The starting design was an antibody Fv seated against a largely acidic patch of thioredoxin from Halobacteria. All structures and binding outcomes here were predicted by computer, not measured.

Target: MSESEFVTDEPIHVESVEHFQELVDRDGVVLVDFYADWCGPCKMLEPIVENIAADTDAVVLKVDTEELGQLSAAYQVQSIPNVVFFADGEPKKRVVGMRGEEVLRSVVEELSS

Starting design: VH: QVQLQESGPGLVKPSETLSLTCTVSGFSVSLASWHWVRQAPGKGLEWLGVILPGARTTYNTPFTSRLTISVDTSKNQFSLKLSSVTAADTAVYYCARLKVYKPPHWGQGTLVTVSS VL: EIVLTQSPDFQSVTPKEKVTITCRASQSVSSYLHWYQQKPDQSPKLLIKHASTLASGIPSRFSGSGSGTDFTLTINSLEAEDAATYYCQQLYSFPYTFGQGTKLEIK

Modelled complex:
Amino acid sequence: MSESEFVTDEPIHVESVEHFQELVDRDGVVLVDFYADWCGPCKMLEPIVENIAADTDAVVLKVDTEELGQLSAAYQVQSIPNVVFFADGEPKKRVVGMRGEEVLRSVVEELSS
Amino acid sequence: QVQLQESGPGLVKPSETLSLTCTVSGFSVSLASWHWVRQAPGKGLEWLGVILPGARTTYNTPFTSRLTISVDTSKNQFSLKLSSVTAADTAVYYCARLKVYKPPHWGQGTLVTVSS
Amino acid sequence: EIVLTQSPDFQSVTPKEKVTITCRASQSVSSYLHWYQQKPDQSPKLLIKHASTLASGIPSRFSGSGSGTDFTLTINSLEAEDAATYYCQQLYSFPYTFGQGTKLEIK
């Protein structure tokens, strides 16, 4: 059963490749934050993506690159932080590196229209 | 399931090099970060250092001149070398996978005694 | 380096009482803090991850709270098996650091 209609106010920590596929296969915007625990800029990005999850209809996913390396490979994540935006089940945009909240919000807004 | 097991000599002479190996099963050693932690008898836990994917290392400040952490991908192991040991280096040594959102995995620990 | 200071260092407590252990960080660690229980000759055992999430298989009498610099581990109804040393650990920045430990004994 598809879980693509979930709406949440907090980031979802992806548990498996199957879990990821269920979550991105949805209408609307899914923001995928690829991170690692040792990555300083990733930690600075965390409150930003939390705000986006709380303030918008976008579903925010966190993918631990040390747990789910095959997802990192599938989406050509070569450096972190790396944010991939899905719209209606398809990857549409990527933001590499630490960027401000306004930049990420503008991508969400663009893909929501 | 990720499992970690320390191995190496339990006795090391002063001024020599302490050498330990951690065998990793259930996960590729090259894909994650790996830590060493020690605990002197009756004392608290002390983080020694980490090796990251791509073999980059960070060591706790007191150990920067004496500590080497390395990876052997062919054996799926990572290792610790601590040079110029003294009695103060007597401790239980743990290898560990330390994560923020997932449970950590700790080895069983191995006692290394530095004694003449 | 982020210093974690636990309080108290030692406490002797009566079974079924509530125990509170604090961990104060010298600078913010966000919620990147774990609590461990350690018994003699054993590896540290995770109790609480990420400040407040109860680890799998840990009794619900254990709870964690706090963020930033001030963190608390609570044992709501102490049992004899809870006699151990408890450590907090920050995972916010290298070097990762541990609190000095809190030893609990049962009266």

Numbering is sequential along each chain; antibody residues are marked VH or VL, and unmarked ones are the target's. VH Lys99 formed salt bridges with Asp37, Asp64 and Glu66, VH Arg97 paired with Glu67, and VH Ser33 hydrogen-bonded to Glu66. VH Leu52, VH Pro53 and VL Phe94 gathered around Trp38, while VL Tyr32 and VL Tyr92 met the helix carrying Lys43 and Glu46.

## Mutant 1

Lysine in place of VH Phe27, with asparagine in place of VH Gly54, was computed to be favorable. The phenylalanine had only grazed Glu66, whereas lysine donated a hydrogen bond to its backbone, and VH Arg97 gained a salt bridge to Glu66. VH position 54 made no lasting contact either way, so lysine seemed the likelier contributor. This became the running best.

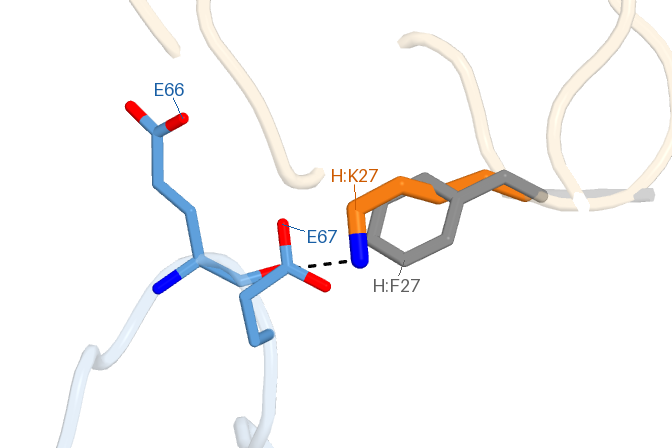
Lysine (orange) in place of VH Phe27 (gray), with target residues Glu66 and Glu67 (blue). The close-ups each come from a single predicted structure, whose polar contacts are dashed; the text follows the consensus of the predictions, so the two can differ.

## Mutant 2

With phenylalanine in place of VH Lys27 and aspartate in place of VH Lys99, predicted affinity decreased sharply. No reliable pose emerged, but an acid facing Asp37, Asp64 and Glu66 would probably turn attraction into repulsion.

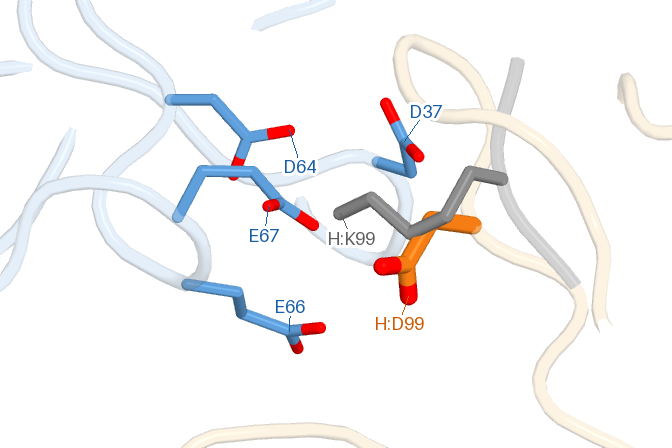
Aspartate in place of VH Lys99, overlaid on the earlier pose beside Asp37, Asp64, Glu66 and Glu67.

## Mutant 3

The calculation disfavored threonine in place of VH Leu31 with tryptophan in place of VL Leu91. VH position 31 stayed marginal. The tryptophan's backbone hydrogen-bonded to Lys43, but VL Tyr32 lost its packing against Glu46 and VL Tyr92 against Lys43, suggesting that the bulky ring displaced its neighbors.

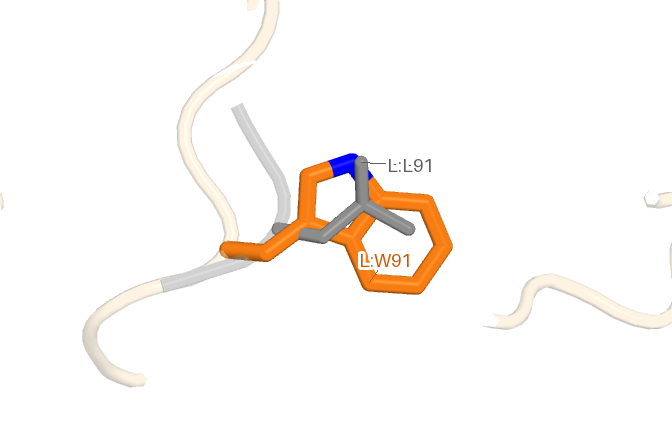
Tryptophan in place of VL Leu91, with no target residue near enough to draw.

## Mutant 4

Phenylalanine in place of VH Pro53 and arginine in place of VH Lys99 were predicted to diminish binding greatly. Phenylalanine still met Trp38, but arginine paired with Glu67 instead of Asp37, Asp64 and Glu66. That cluster may need lysine's compact tip as well as its charge.

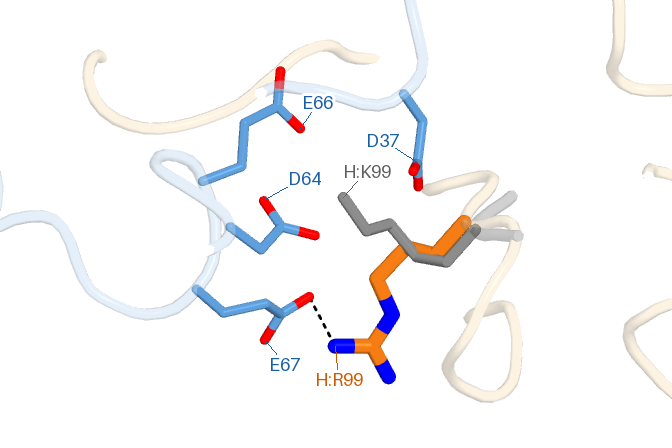
Arginine in place of VH Lys99, with Asp37, Asp64, Glu66 and Glu67.

## Mutant 5

With glutamate in place of VH Arg97 and proline in place of VL Tyr32, the modelled interface deteriorated badly. Salt bridges to Glu66 and Glu67 gave way to a like charge beside Glu67, and proline lost tyrosine's helix packing and hydrogen bond to Glu46.

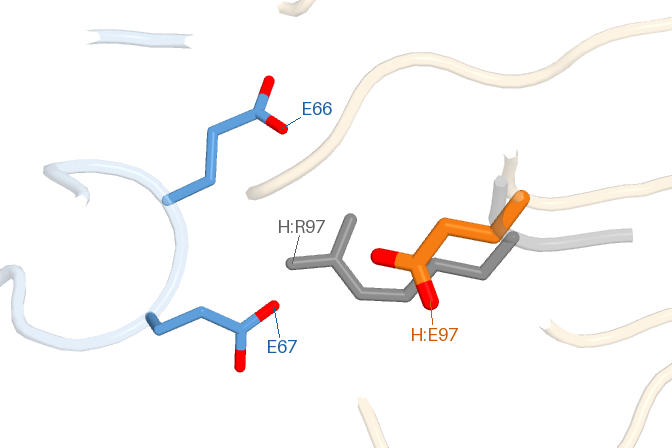
Glutamate in place of VH Arg97, with Glu66 and Glu67.

## Mutant 6

Leucine in place of VH Ala32 and arginine in place of VH Lys102 were predicted to boost binding. Leucine rested against Glu66, which alanine had scarcely reached. Arginine kept lysine's packing against Glu67, and its broad, donor-rich head added a salt bridge there and a hydrogen bond to Val14's backbone. VH Lys27 traded its Glu66 bond for a salt bridge with Glu67. Both mutations were carried forward.

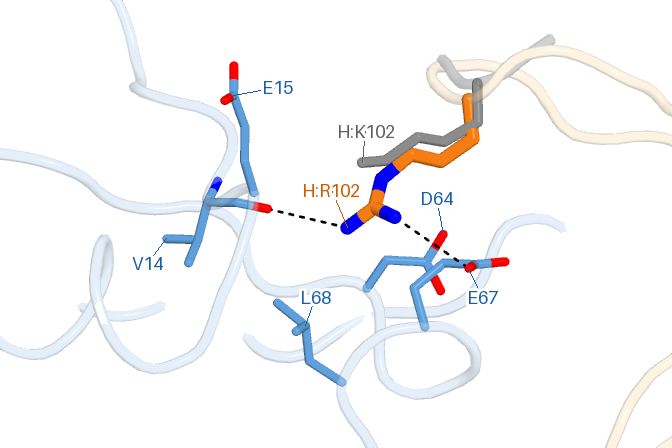
Arginine in place of VH Lys102, with Val14, Glu15 and Glu67.

## Mutant 7

Tyrosine in place of VH Ser33, with histidine in place of VH Lys99, was computed to be strongly unfavorable. The antibody could not be placed with confidence. Histidine, shorter and mostly neutral, presumably could not sustain lysine's salt bridges.

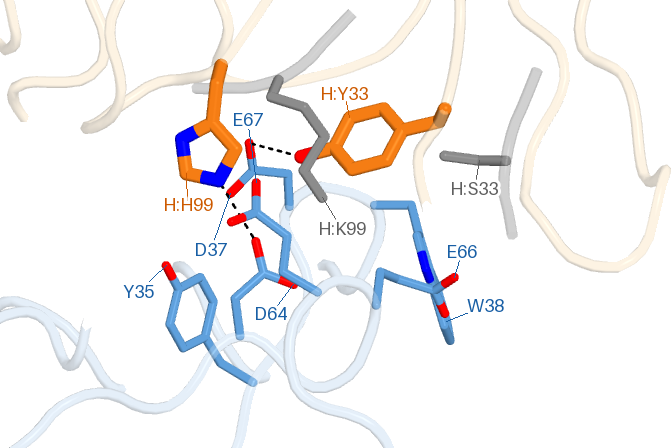
Histidine in place of VH Lys99 and tyrosine in place of VH Ser33, with Asp37, Trp38, Asp64 and Glu66.

## Mutant 8

Phenylalanine in place of VH Pro53 and histidine in place of VH Arg97 decreased predicted affinity. Phenylalanine kept Trp38 but lost Glu66, and histidine offered only a hydrogen bond to Glu67 where arginine had bridged both glutamates.

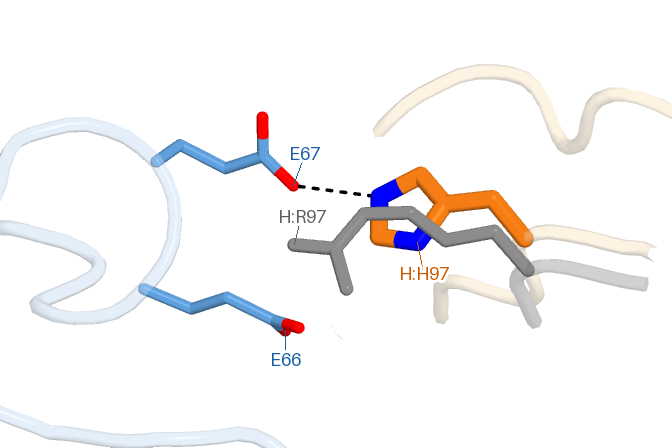
Histidine in place of VH Arg97, with Glu66 and Glu67.

## Mutant 9

Tyrosine in place of VH Ser33 and histidine in place of VH Arg102 were disfavored by the calculation. Tyrosine leaned on Asp37 and Trp38, giving up serine's hydrogen bonds to Glu66, which also lost VH Leu32 and VH Arg97 as partners. Histidine kept neither the Val14 bond nor the Glu67 salt bridge.

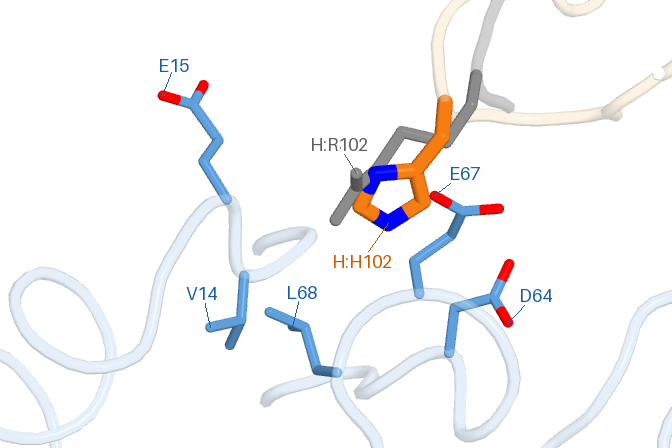
Histidine in place of VH Arg102, with Val14, Asp64 and Glu67.

## Mutant 10

Leucine in place of VH Ser33 and glycine in place of VH Arg102 were predicted to diminish binding severely. There was no trustworthy pose, though both mutations removed side chains that had made polar contacts.

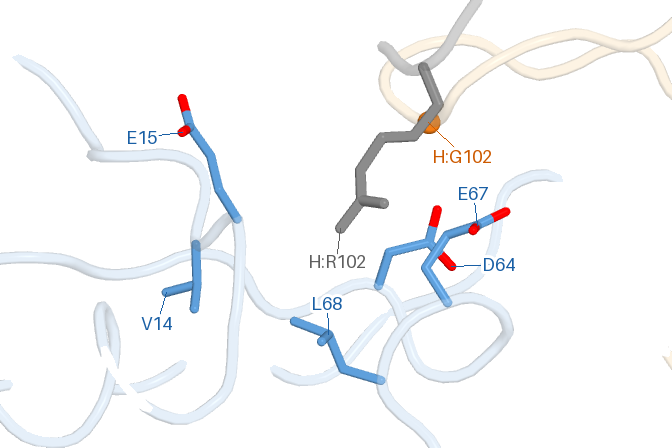
Glycine in place of VH Arg102, with Val14 and Glu67.

## Mutant 11

With histidine in place of VH Leu31 and glycine in place of VH Arg97, the modelled interface deteriorated. VH position 31 still only brushed Glu66, so arginine's missing salt bridges were the probable cause.

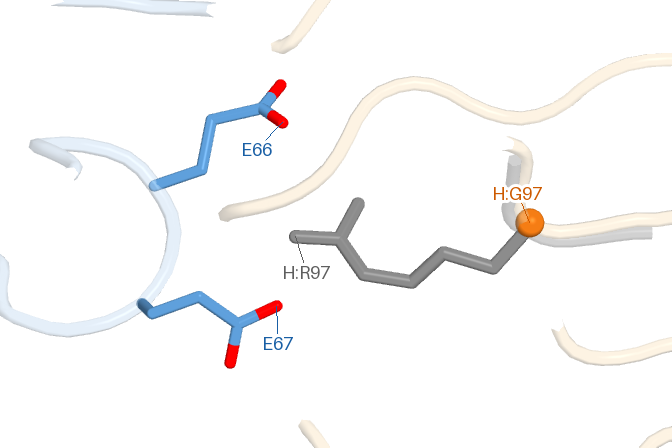
Glycine in place of VH Arg97, with Glu66 and Glu67.

## Mutant 12

Glycine in place of VH Arg102, with threonine in place of VL Phe94, was computed to be highly unfavorable. Glycine let go of Val14 and Glu67, and threonine of Trp38. New VL hydrogen bonds to Lys43 and Glu46 apparently did not compensate.

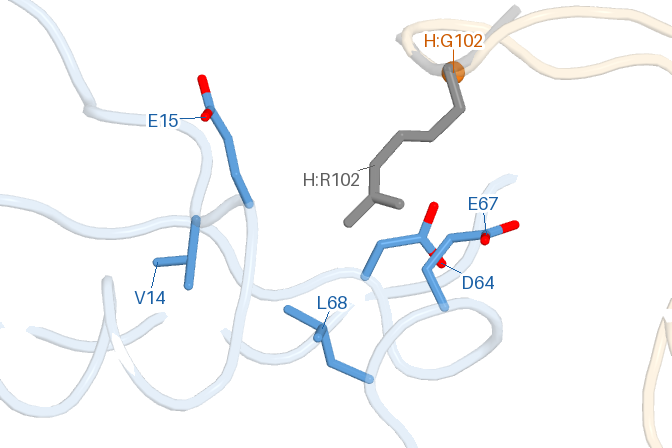
Glycine in place of VH Arg102, with Val14, Glu15 and Glu67.

## Mutant 13

With isoleucine in place of VH Leu98 and tryptophan in place of VH Val100, predicted affinity increased. Tryptophan retained valine's packing and backbone hydrogen bond with Asp37 while spreading across His13, Tyr35 and Glu46. Isoleucine stayed peripheral, so the large ring probably mattered more. VH Tyr101 lost Tyr35 and Glu46, but VL His50 hydrogen-bonded to Glu46 and the VL Leu91 backbone to Lys43. This became the running best.

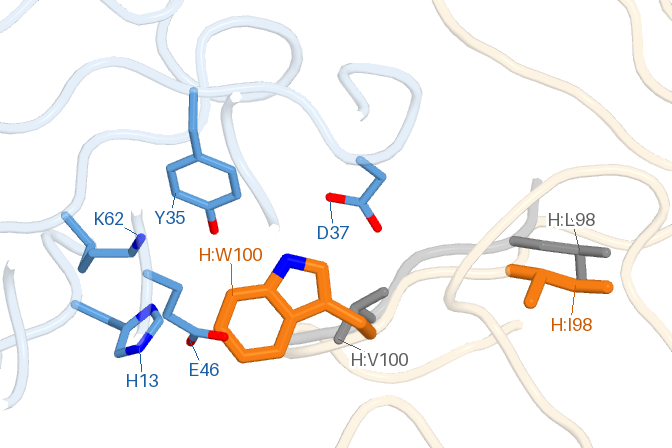
Tryptophan in place of VH Val100 and isoleucine in place of VH Leu98, with His13, Tyr35, Asp37 and Glu46.

## Mutant 14

Isoleucine in place of VH Arg97 and arginine in place of VH Tyr101 were heavily disfavored by the calculation. No dependable pose resulted; a new charge near His13 seemingly could not replace the one serving Glu66 and Glu67.

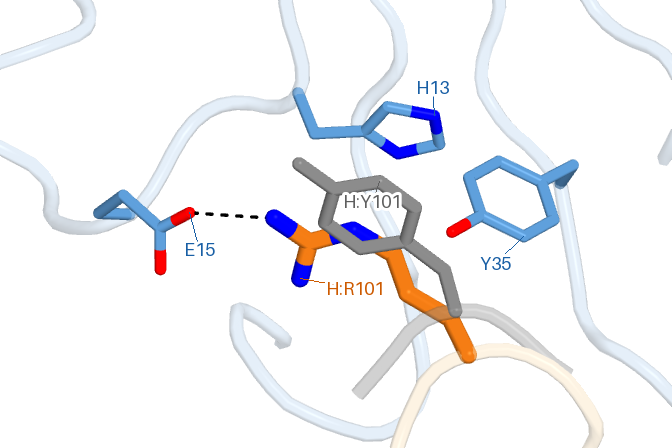
Arginine in place of VH Tyr101, with His13, Glu15 and Tyr35.

## Mutant 15

Tryptophan in place of VH Tyr101 and leucine in place of VL Tyr96 were predicted to diminish binding. Tryptophan kept His13, while leucine joined a rearranged group around Trp38. VH Ser33 switched its hydrogen bonding from Glu66 to Trp38, possibly a poor exchange.

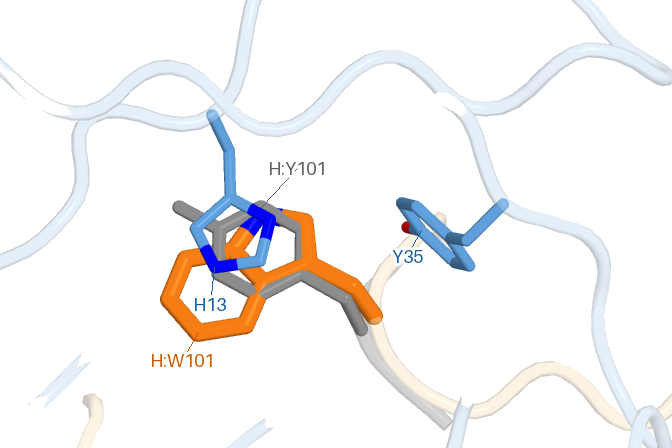
Tryptophan in place of VH Tyr101, with His13 and Tyr35.

## Mutant 16

With methionine in place of VH Pro53 and glutamate in place of VL Tyr92, predicted affinity decreased steeply. The original rings had lain against Trp38, Glu66 and Lys43, but the new pose was too uncertain to explain the loss.

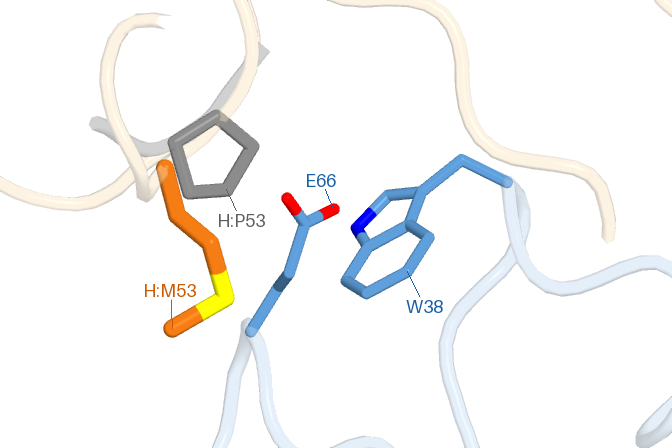
Methionine in place of VH Pro53, with Trp38 and Glu66.

## Mutant 17

Isoleucine in place of VH Leu52 and leucine in place of VH Tyr101 made the modelled interface deteriorate markedly. Both kept their partners, Trp38 and His13, yet packing was lost between VH Pro53 and Glu66, VH Lys99 and Asp37, and VH Trp100 and His13. These shifts only partly explained so large a drop.

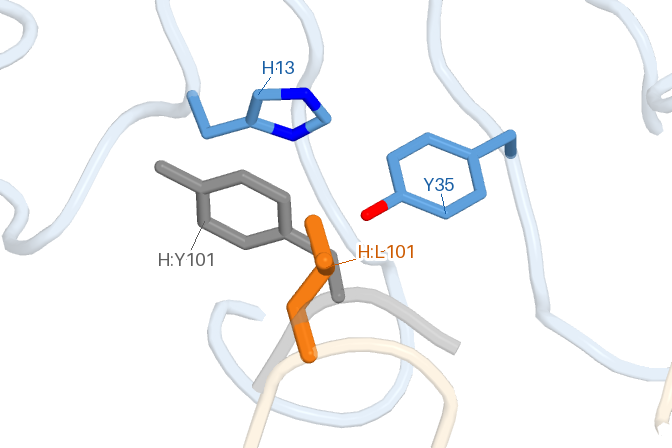
Leucine in place of VH Tyr101, with His13 and Tyr35.

## Mutant 18

Phenylalanine in place of VH Leu32, with methionine in place of VL Phe94, was computed to be unfavorable. The new ring reached Glu67 as well as Glu66, and methionine still met Trp38. However, VH Arg97 lost its Glu66 salt bridge, perhaps through crowding, and VH Pro53 came off Trp38.

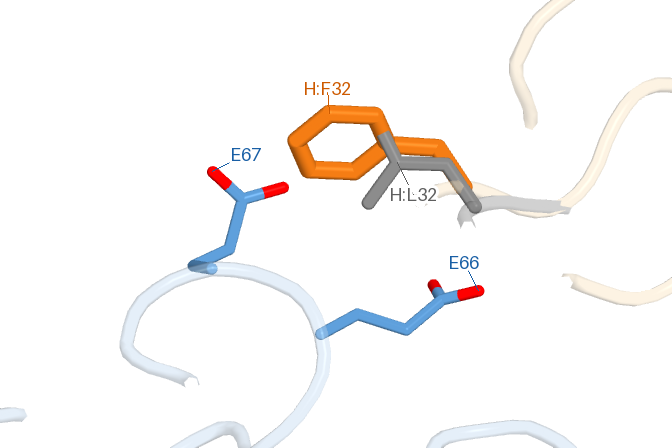
Phenylalanine in place of VH Leu32, with Glu66 and Glu67.

## What the predictions favored

Mutant 13 was the best overall, with predicted binding far better than at the start. It carried VH Lys27, VH Leu32, VH Asn54, VH Ile98, VH Trp100 and VH Arg102.

Final design: VH: QVQLQESGPGLVKPSETLSLTCTVSGKSVSLLSWHWVRQAPGKGLEWLGVILPNARTTYNTPFTSRLTISVDTSKNQFSLKLSSVTAADTAVYYCARIKWYRPPHWGQGTLVTVSS VL: EIVLTQSPDFQSVTPKEKVTITCRASQSVSSYLHWYQQKPDQSPKLLIKHASTLASGIPSRFSGSGSGTDFTLTINSLEAEDAATYYCQQLYSFPYTFGQGTKLEIK

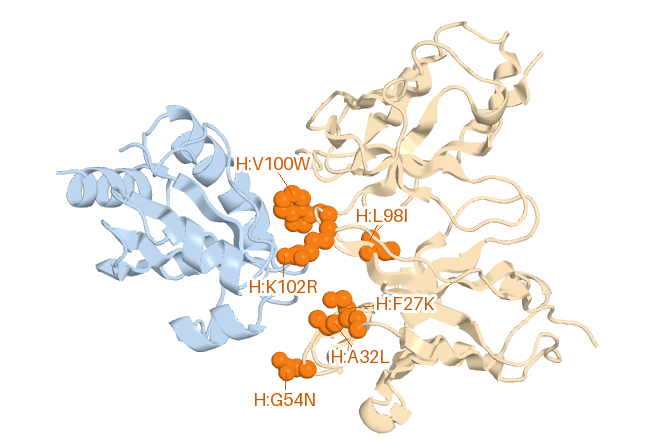
The final complex, with the target pale blue, the antibody pale orange and the changed side chains as orange spheres.

Mutations came in pairs, so individual preferences remained inferences. The predictions favored positive side chains facing the acidic loops: lysine at VH 99 for Asp37, Asp64 and Glu66, and arginines at VH 97 and VH 102 plus lysine at VH 27 around Glu67. Glu66 suited a small hydrogen-bonding serine at VH 33 beside a leucine at VH 32.

Around that charged center, they favored tryptophan at VH 100, tyrosine at VH 101, nonpolar cover for Trp38 from VH Leu52, VH Pro53 and VL Phe94, and tyrosines at VL 32 and VL 92 against the helix. They disfavored removing or reversing the CDR-H3 charges, even exchanging VH Lys99 for arginine, and adding bulk at VH 33, VH 53 or VL 91.